The target is a winged helix DNA-binding protein from Actinomycetes.

Target sequence: MSQERDPLTTELAHLVHQVADRLRAEFRRAAGRLELPVTQAALLARLEEPTPMRALAEVLSCDASHVTGIVDGLERRGLVERRAAPKDRRVKLVALTDEGRRRRAELAEIHRSYTASVFALPEEERRALRELLGRVAAGLDAAR

Starting binder sequence: SARARYLSYLERKAQRLIRRVEASGSTSRKARYLYWFAKIVLRRIQRRKASPSGAGDAAAFLFNYGLLVALEDILDDEDDALFRRFLRRRRR

Computed backbone of the complex, before any changes:
Amino acid sequence: MSQERDPLTTELAHLVHQVADRLRAEFRRAAGRLELPVTQAALLARLEEPTPMRALAEVLSCDASHVTGIVDGLERRGLVERRAAPKDRRVKLVALTDEGRRRRAELAEIHRSYTASVFALPEEERRALRELLGRVAAGLDAAR
Amino acid sequence: SARARYLSYLERKAQRLIRRVEASGSTSRKARYLYWFAKIVLRRIQRRKASPSGAGDAAAFLFNYGLLVALEDILDDEDDALFRRFLRRRRR
């Protein structure tokens, strides 16, 4: 009993990759409309509250040095700032500026509009898909 | 067949990446590397399309998909940080 149950597993992998690629392309379009590099837009979209640099590296699943470059780019554009944490001045938090919050909201609206078309299914089918994908995702975590 | 559709999808993905590099007009070291490597991946996919179904298909599909995503991410990165990291991991 191999995990190479070819036709159905192959088709599911293919379909998941197609949907993932569409979502990536739509985000790239949203970032392009705001004239932001994709990696900076991705961090901007994820920055909901003041966040330590180390935590951002984990969230984005990238090297600390890469995160620093992304933050520098956003800071240069006036979209984020570094500030000291209230309880430990040695800890630097990355936070949105007022302009950063406005650009993040704009990015989110464009992205939401694009992604709505990717999942344009009846509500019951969207809920069923959520349940099935959730079960697959839970199985991956359980496999450790 | 599901195999044929998946391989054709990967082929189109590689071709789109090549066209994106060409359309950028860049002659940088990064652009030349991405072009050349995407062509290698495309050739690899085309050879598998021409071959019978076999053991290792699933792993090859996943590997080729992941590699194309990594190359796209490098192309999308305004800094060369991802490119330098990619080169270090290959170590020659």

All structures and binding outcomes here are predictions from modelled interfaces, not measurements.

## Step 1: F61W and D73T

Problem: Does predicted binding get better or worse with F61W and D73T, both in helix 3?

Solution: Most likely neither, so the starting design remains the running best. The larger Trp61 packs against the target's Thr10, which Phe61 only grazes, but Thr73 gives up the salt bridge from Asp73 to the target's Arg24. The gain and loss may offset each other.

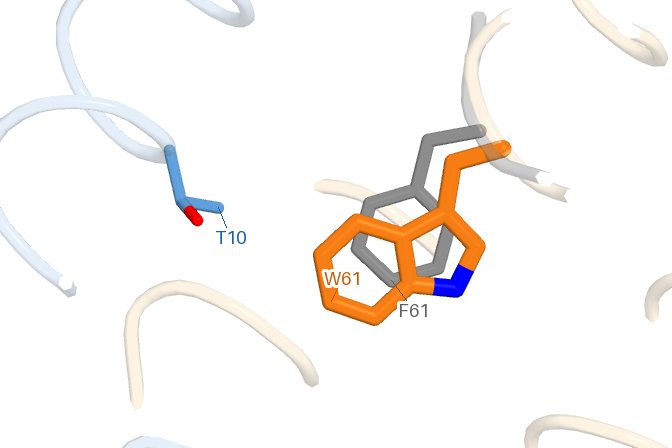
F61W beside the target's Thr10, with the old side chain gray, the new one orange and target residues blue. Here and below, any dashes link polar atoms that lie close in one sampled model; the text goes by what most predictions agree on, which may be fewer bonds.

## Step 2: D57T and A58L

Problem: True or false: with D57T and A58L, the binder is predicted to bind less well than the running best.

Solution: False; predicted binding improves, and both substitutions carry forward. Loop position 57 makes no lasting contact before or after. Leu58, in helix 3, reaches lightly to the target's Thr9, Thr10 and Ala13, where alanine had no steady contact. That hydrophobic reach may help, though the binder's Tyr9 loses the target's His17 and neither substitution is tested alone.

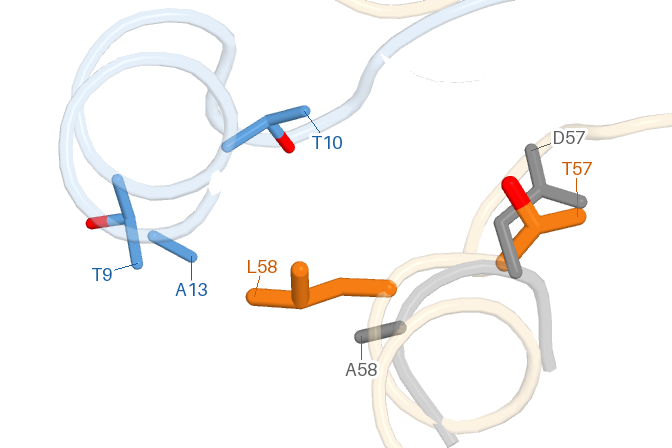
A58L and D57T, with the target's Thr9, Thr10 and Ala13.

## Step 3: L62I

Problem: Is L62I, in helix 3, worth making?

Solution: Not for binding; no change is expected, and Leu62 stays. Leucine brushes the target's Ala13 and His17, while isoleucine packs against His17, and the binder's Tyr9 regains that histidine too. The two similarly sized hydrophobic side chains seem interchangeable here.

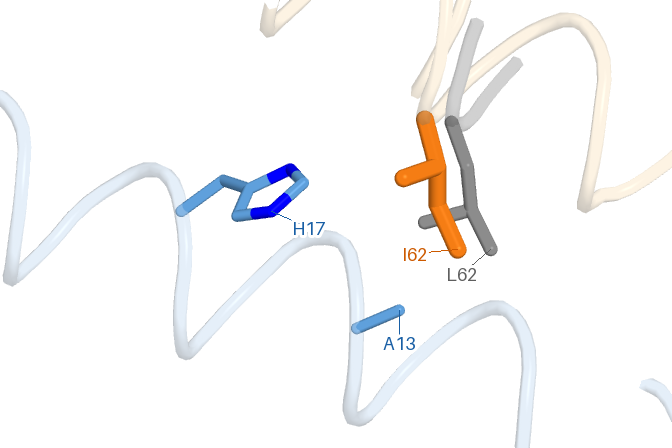
L62I near the target's Ala13 and His17.

## Step 4: Y6A and L58F

Problem: Estimate whether Y6A with L58F improves, impairs or maintains predicted binding.

Solution: It likely impairs binding severely, and the model cannot place the binder with confidence. Tyr6, in helix 1, packs against the target's Ala13 and His14 and hydrogen-bonds to His17. Alanine has neither the ring nor the hydroxyl for that job, although the bulkier Phe58 could also be responsible.

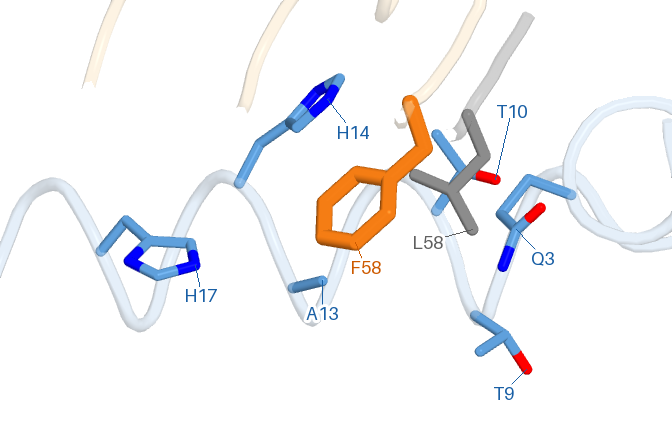
L58F with the target's Thr9, Thr10, Ala13 and nearby residues.

## Step 5: A81Y

Problem: Is modelled binding stronger or weaker with A81Y, in helix 4?

Solution: Stronger, most likely, and Tyr81 joins the running best. Alanine packs only against the target's His66. Tyrosine keeps that contact, packs against the target's Asp63 and hydrogen-bonds to it. A broad ring with a polar tip appears to suit this patch, even though the binder's Glu78 loses a salt bridge to the target's Arg76.

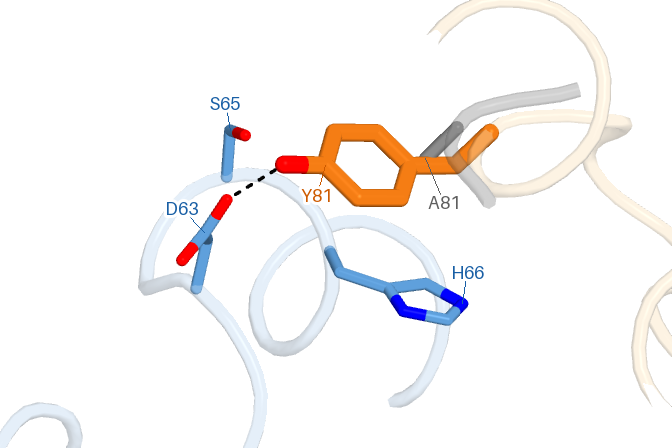
A81Y beside the target's Asp63, Ser65 and His66.

## Step 6: R3K, A60S and E78D

Problem: True or false: R3K, A60S and E78D together weaken predicted binding.

Solution: False; the model favors this variant, and all three are kept. In helix 1, Lys3 only skims the target's Glu4 and Thr10, whereas Arg3 packs against Glu4 with a backbone hydrogen bond. Position 60 has no steady contact either way. In the loop, Asp78 preserves the contacts of Glu78 with the target's Pro37 and Gln40, and neighboring Asp77 gains packing against the target's Thr39. These small shifts do not clearly explain the gain.

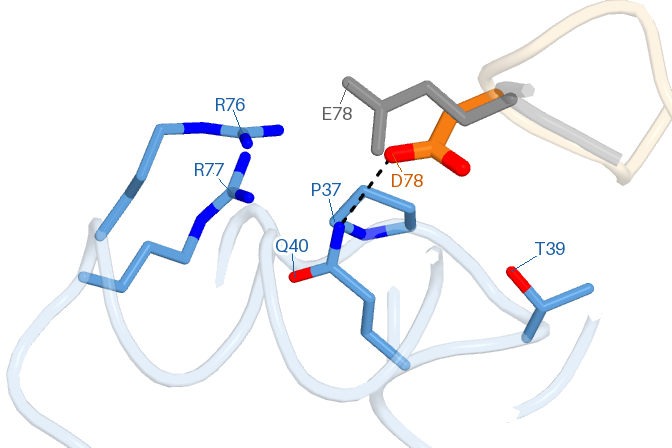
E78D with the target's Pro37, Thr39, Gln40, Arg76 and Arg77.

## Step 7: W36R and V69T

Problem: Would W36R and V69T be worthwhile?

Solution: Probably, yes. A gain in binding is predicted, and both enter the running best. Position 36, in helix 2, has no steady target contact, and Thr69, in helix 3, grazes the target's Arg24 just as valine does. The binder's Lys3 now packs against the target's Glu4, but the contacts offer no clear cause.

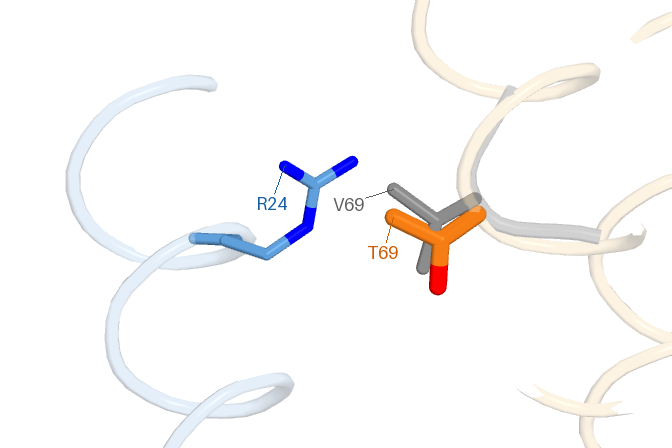
V69T near the target's Arg24.

## Step 8: Y9F and G56I

Problem: Are Y9F and G56I expected to improve, impair or maintain binding?

Solution: They likely impair it greatly. Tyr9, in helix 1, packs against the target's His14 and Gln18 and hydrogen-bonds to Asp21. Phenylalanine packs against Gln18 and Asp21 but has no hydroxyl for that bond. Position 56 has no steady target contact, yet replacing a flexible glycine could strain its loop, so either substitution may be the cause.

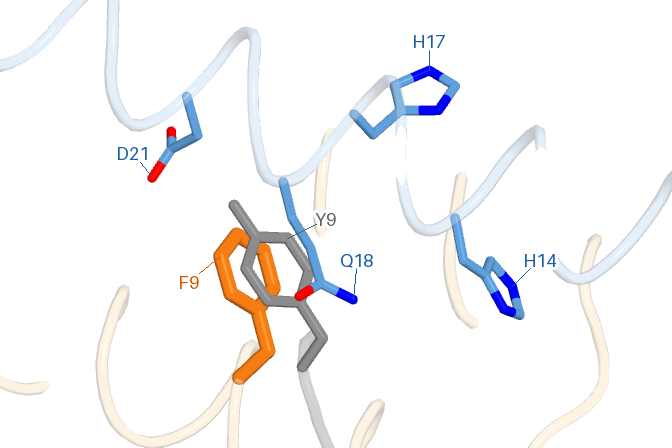
Y9F among the target's His14, His17, Gln18 and Asp21.

## Step 9: D76S

Problem: Can you tell whether predicted binding gets better or worse with D76S?

Solution: Much worse, most likely, and no reliable pose emerges. Asp76, at the end of helix 3, packs against the target's Val38, and in the starting design it forms a salt bridge with the target's Arg28. Serine is shorter and neutral, so this arginine-bearing region may need the negative charge.

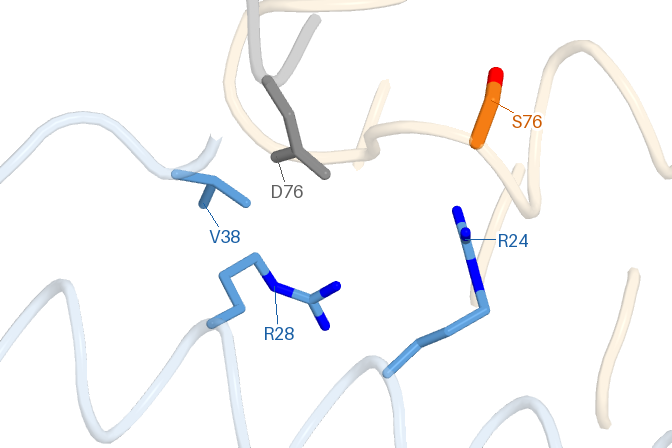
D76S laid onto the earlier design's pose, with the target's Arg24, Arg28 and Val38.

## Step 10: K3N, D76F and Y81Q

Problem: True or false: with K3N, D76F and Y81Q, the binder no longer matches the running best.

Solution: True; it is predicted to bind far less well. Asn3 loses the packing of Lys3 against the target's Glu4. Phe76 leans on the target's Arg28 instead of Val38. Gln81 keeps the target's His66 but trades the hydrogen bond to Asp63 for one to Ser65. All three may contribute, and the loss again coincides with removing Asp76.

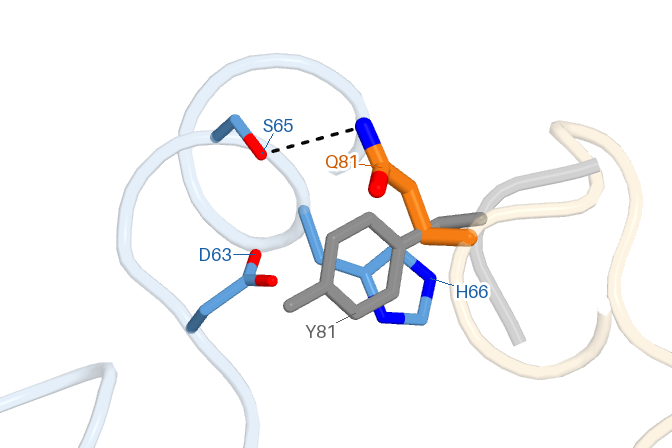
Y81Q beside the target's Asp63, Ser65 and His66.

## Step 11: D76K and D78E

Problem: How about D76K with D78E: is it worth it?

Solution: Probably not; predicted binding falls steeply, and the binder's placement becomes uncertain. Asp76 and Asp78 rest against the target's Val38 and Pro37, respectively. Glu78 was tolerated in earlier designs, so suspicion falls on Lys76, whose positive charge could repel the target's Arg24 and Arg28.

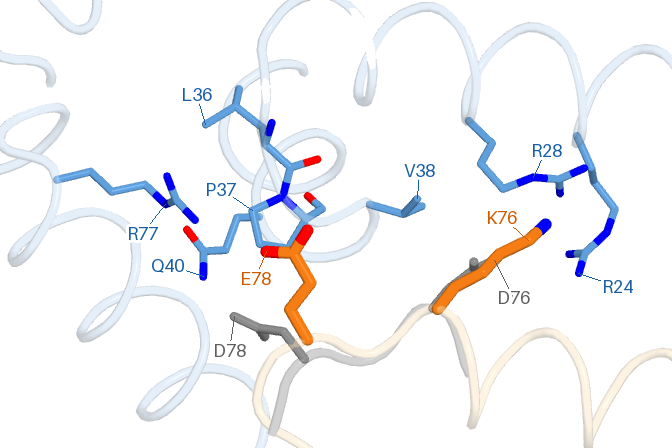
D76K and D78E laid onto the earlier design's pose, near the target's Arg24, Arg28, Pro37 and Val38.

## Step 12: R5Y

Problem: Estimate the effect of R5Y, in helix 1, on binding.

Solution: It likely impairs predicted binding sharply. Arg5 forms a salt bridge with the target's Glu11, while tyrosine hydrogen-bonds to Gln18 instead. The binder's Ala2, Lys3 and Tyr6 all lose packing, despite new contacts from Phe61 and Leu62. The charge pair may hold the start of helix 1 in place.

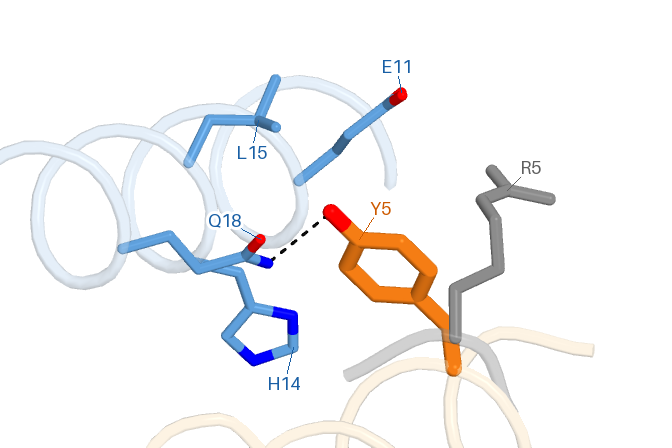
R5Y with the target's Glu11, His14, Leu15 and Gln18.

## Step 13: E72Q and L82Y

Problem: Is predicted binding better or worse for the variant with E72Q and L82Y?

Solution: Far worse, most likely. Glu72, in helix 3, forms a salt bridge with the target's Arg24, which neutral glutamine only brushes. Tyr82, in helix 4, packs against the target's His66 as leucine does, but the pose shifts and the binder's Asp77 loses the target's Thr39 and His66. Lost charge or added bulk could be responsible.

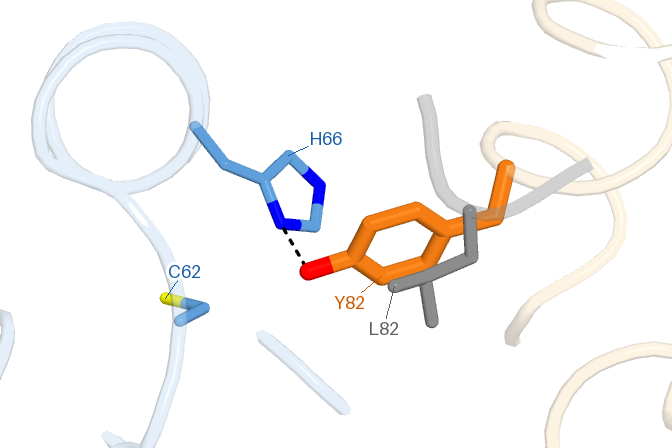
L82Y beside the target's Cys62 and His66.

## Step 14: D78Y and Y81Q

Problem: True or false: with D78Y and Y81Q, modelled binding is weaker than for the running best.

Solution: True; predicted binding declines. Tyr78 retains the packing of Asp78 against the target's Pro37, though not its charge. Gln81 still meets the target's His66 but loses both packing and hydrogen bonding to Asp63, a plausible cost that cannot be separated from the loop substitution.

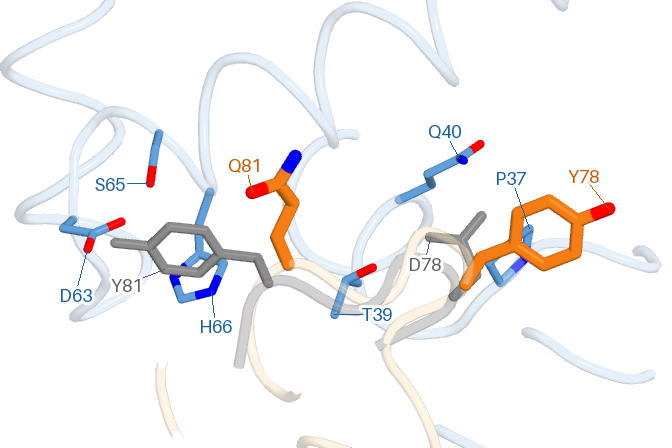
Y81Q and D78Y with the target's Pro37, Asp63, His66 and their neighbors.

## Step 15: L62V and Y81R

Problem: Is it worth trying L62V with Y81R?

Solution: Probably not; binding is predicted to fall. The smaller Val62 grazes the target's His17 but no longer Ala13. Arginine might seem a natural partner for the target's Asp63, yet Arg81 leaves it, packing against Ser65 and His66 and hydrogen-bonding to the Ser65 backbone. Losing Asp63 again accompanies a weaker prediction, though Val62 may contribute.

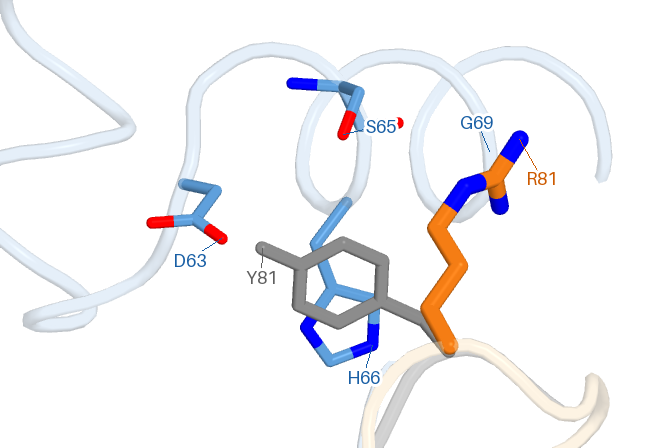
Y81R among the target's Asp63, Ser65, His66 and Gly69.

## Step 16: K3E and D77P

Problem: Will K3E and D77P improve, impair or maintain predicted binding?

Solution: They likely impair it badly. Glu3 swaps packing against the target's Glu4 for a salt bridge with the target's Arg5. In the loop, Asp77 packs against the target's Thr39 and hydrogen-bonds to His66, whereas proline merely skims Pro37. Proline also restricts the backbone, so it is a plausible but unproven cause.

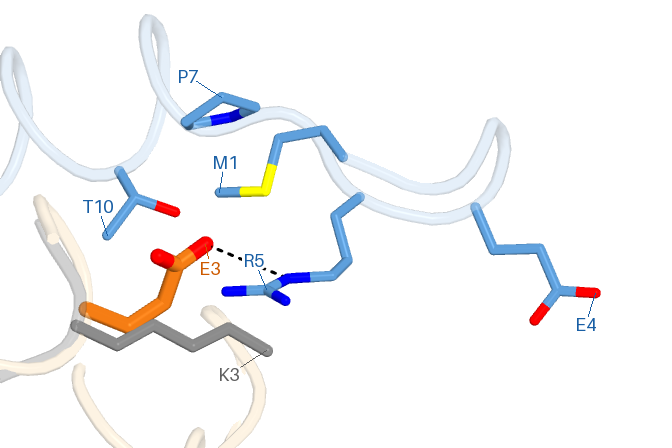
K3E near the target's Glu4, Arg5, Pro7 and Thr10.

## Step 17: L58F

Problem: With L58F on its own, does predicted binding rise or fall?

Solution: Most likely neither, and Leu58 stays. Phenylalanine packs more fully against the target's Thr9, Thr10 and Ala13, but the binder's Tyr6 loses Ala13 and its Asp77 loses Thr39. Since the ring is tolerated here, the predicted drop in step 4 probably comes from Y6A.

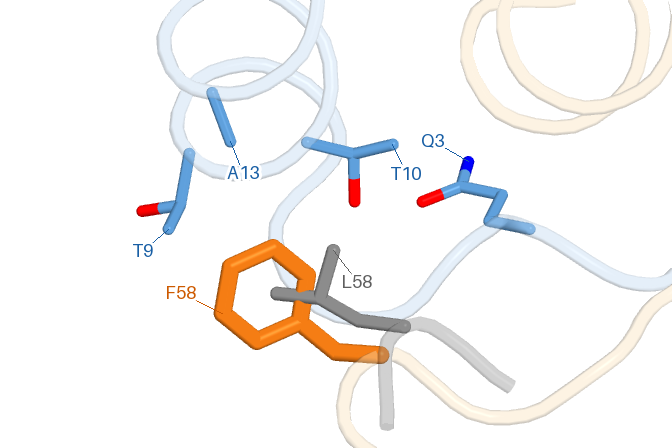
L58F with the target's Gln3, Thr9, Thr10 and Ala13.

## Step 18: K3H and G56Y

Problem: True or false: K3H with G56Y is expected to reduce binding.

Solution: True, and the predicted loss is large. His3 lets go of the target's Glu4, and Tyr56, like glycine, finds no steady partner. The pose shifts, and the binder's Tyr6 loses its hydrogen bond to the target's His17. As in step 8, a bulky replacement for Gly56 may distort the loop, but its effect is not isolated.

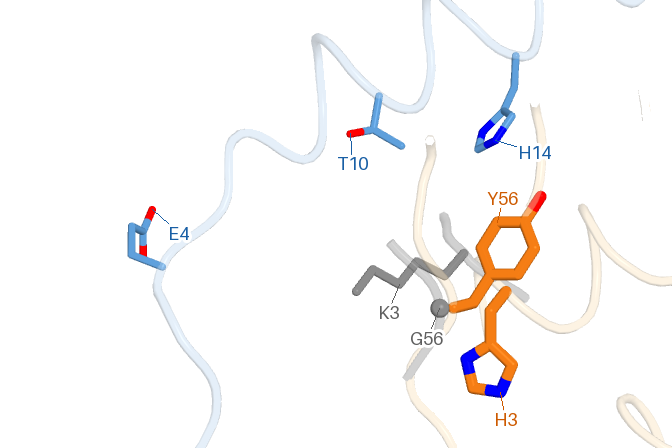
K3H and G56Y with the target's Glu4, Thr10 and His14.

## Step 19: Y6D and L58I

Problem: Are Y6D and L58I worth making?

Solution: Probably not; predicted binding drops sharply, leaving no trustworthy pose. Short, charged aspartate is a poor stand-in for the Tyr6 ring against the target's Ala13 and His14. Exchanging the lightly contacting Leu58 for isoleucine is milder, so losing Tyr6 is again the likelier cause.

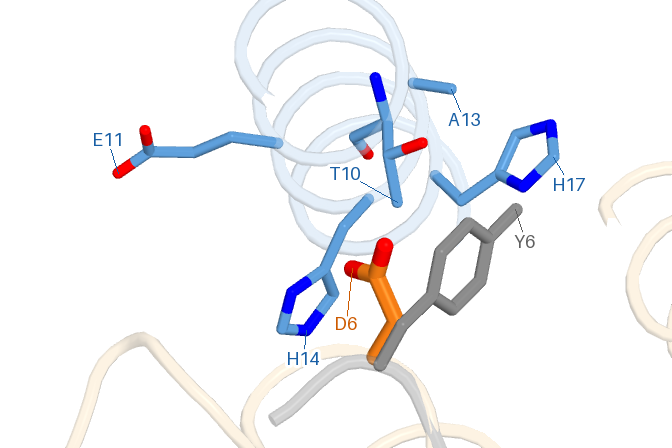
Y6D laid onto the earlier design's pose, near the target's Ala13, His14 and His17.

## What this target wants

The overall best is the design from step 7, carrying R3K, W36R, D57T, A58L, A60S, V69T, E78D and A81Y. It has a confidently modelled interface and is predicted to bind far better than the starting design.

Final binder sequence: SAKARYLSYLERKAQRLIRRVEASGSTSRKARYLYRFAKIVLRRIQRRKASPSGAGTLASFLFNYGLLTALEDILDDDDDYLFRRFLRRRRR

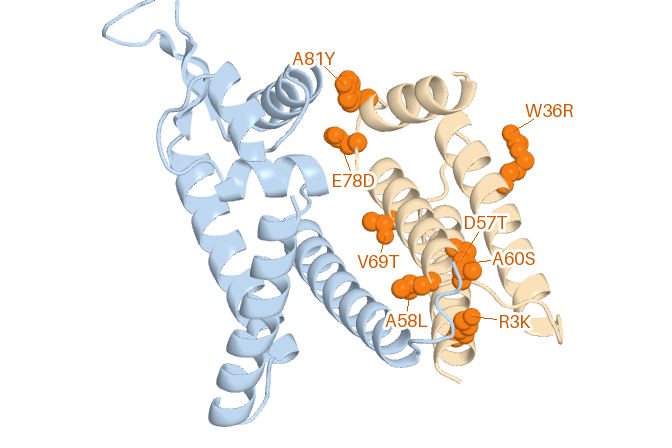
The final complex, with the target pale blue, the binder pale orange and side chains that differ from the start as orange spheres.

Along the target's helix from Thr10 to Asp21, the predictions favor tyrosines at binder positions 6 and 9, which combine packing with hydrogen bonds to His17 and Asp21. The binder's Arg5 and Lys13 flank them, pairing with the target's Glu11 and Asp21. Hydrophobic residues fit nearby, with leucine or phenylalanine at 58 and leucine or isoleucine at 62.

Around the target's Arg24, Arg28 and Val38, the predictions favor an acidic binder surface of Glu72, Asp73 and Asp76, with the clearest evidence for Asp76. At the target's Asp63 and His66, they favor tyrosine at binder position 81, supported by Asp77 and Leu82.

The substitutions the predictions most clearly disfavor are those that remove the binder's Arg5, Tyr6 or Asp76. Replacing Lys3, Tyr9, Gly56, Glu72, Asp77 or Tyr81 also looks risky, though those losses all come from combined substitutions. Extra packing alone, as at 58 and 62, does not guarantee better predicted binding.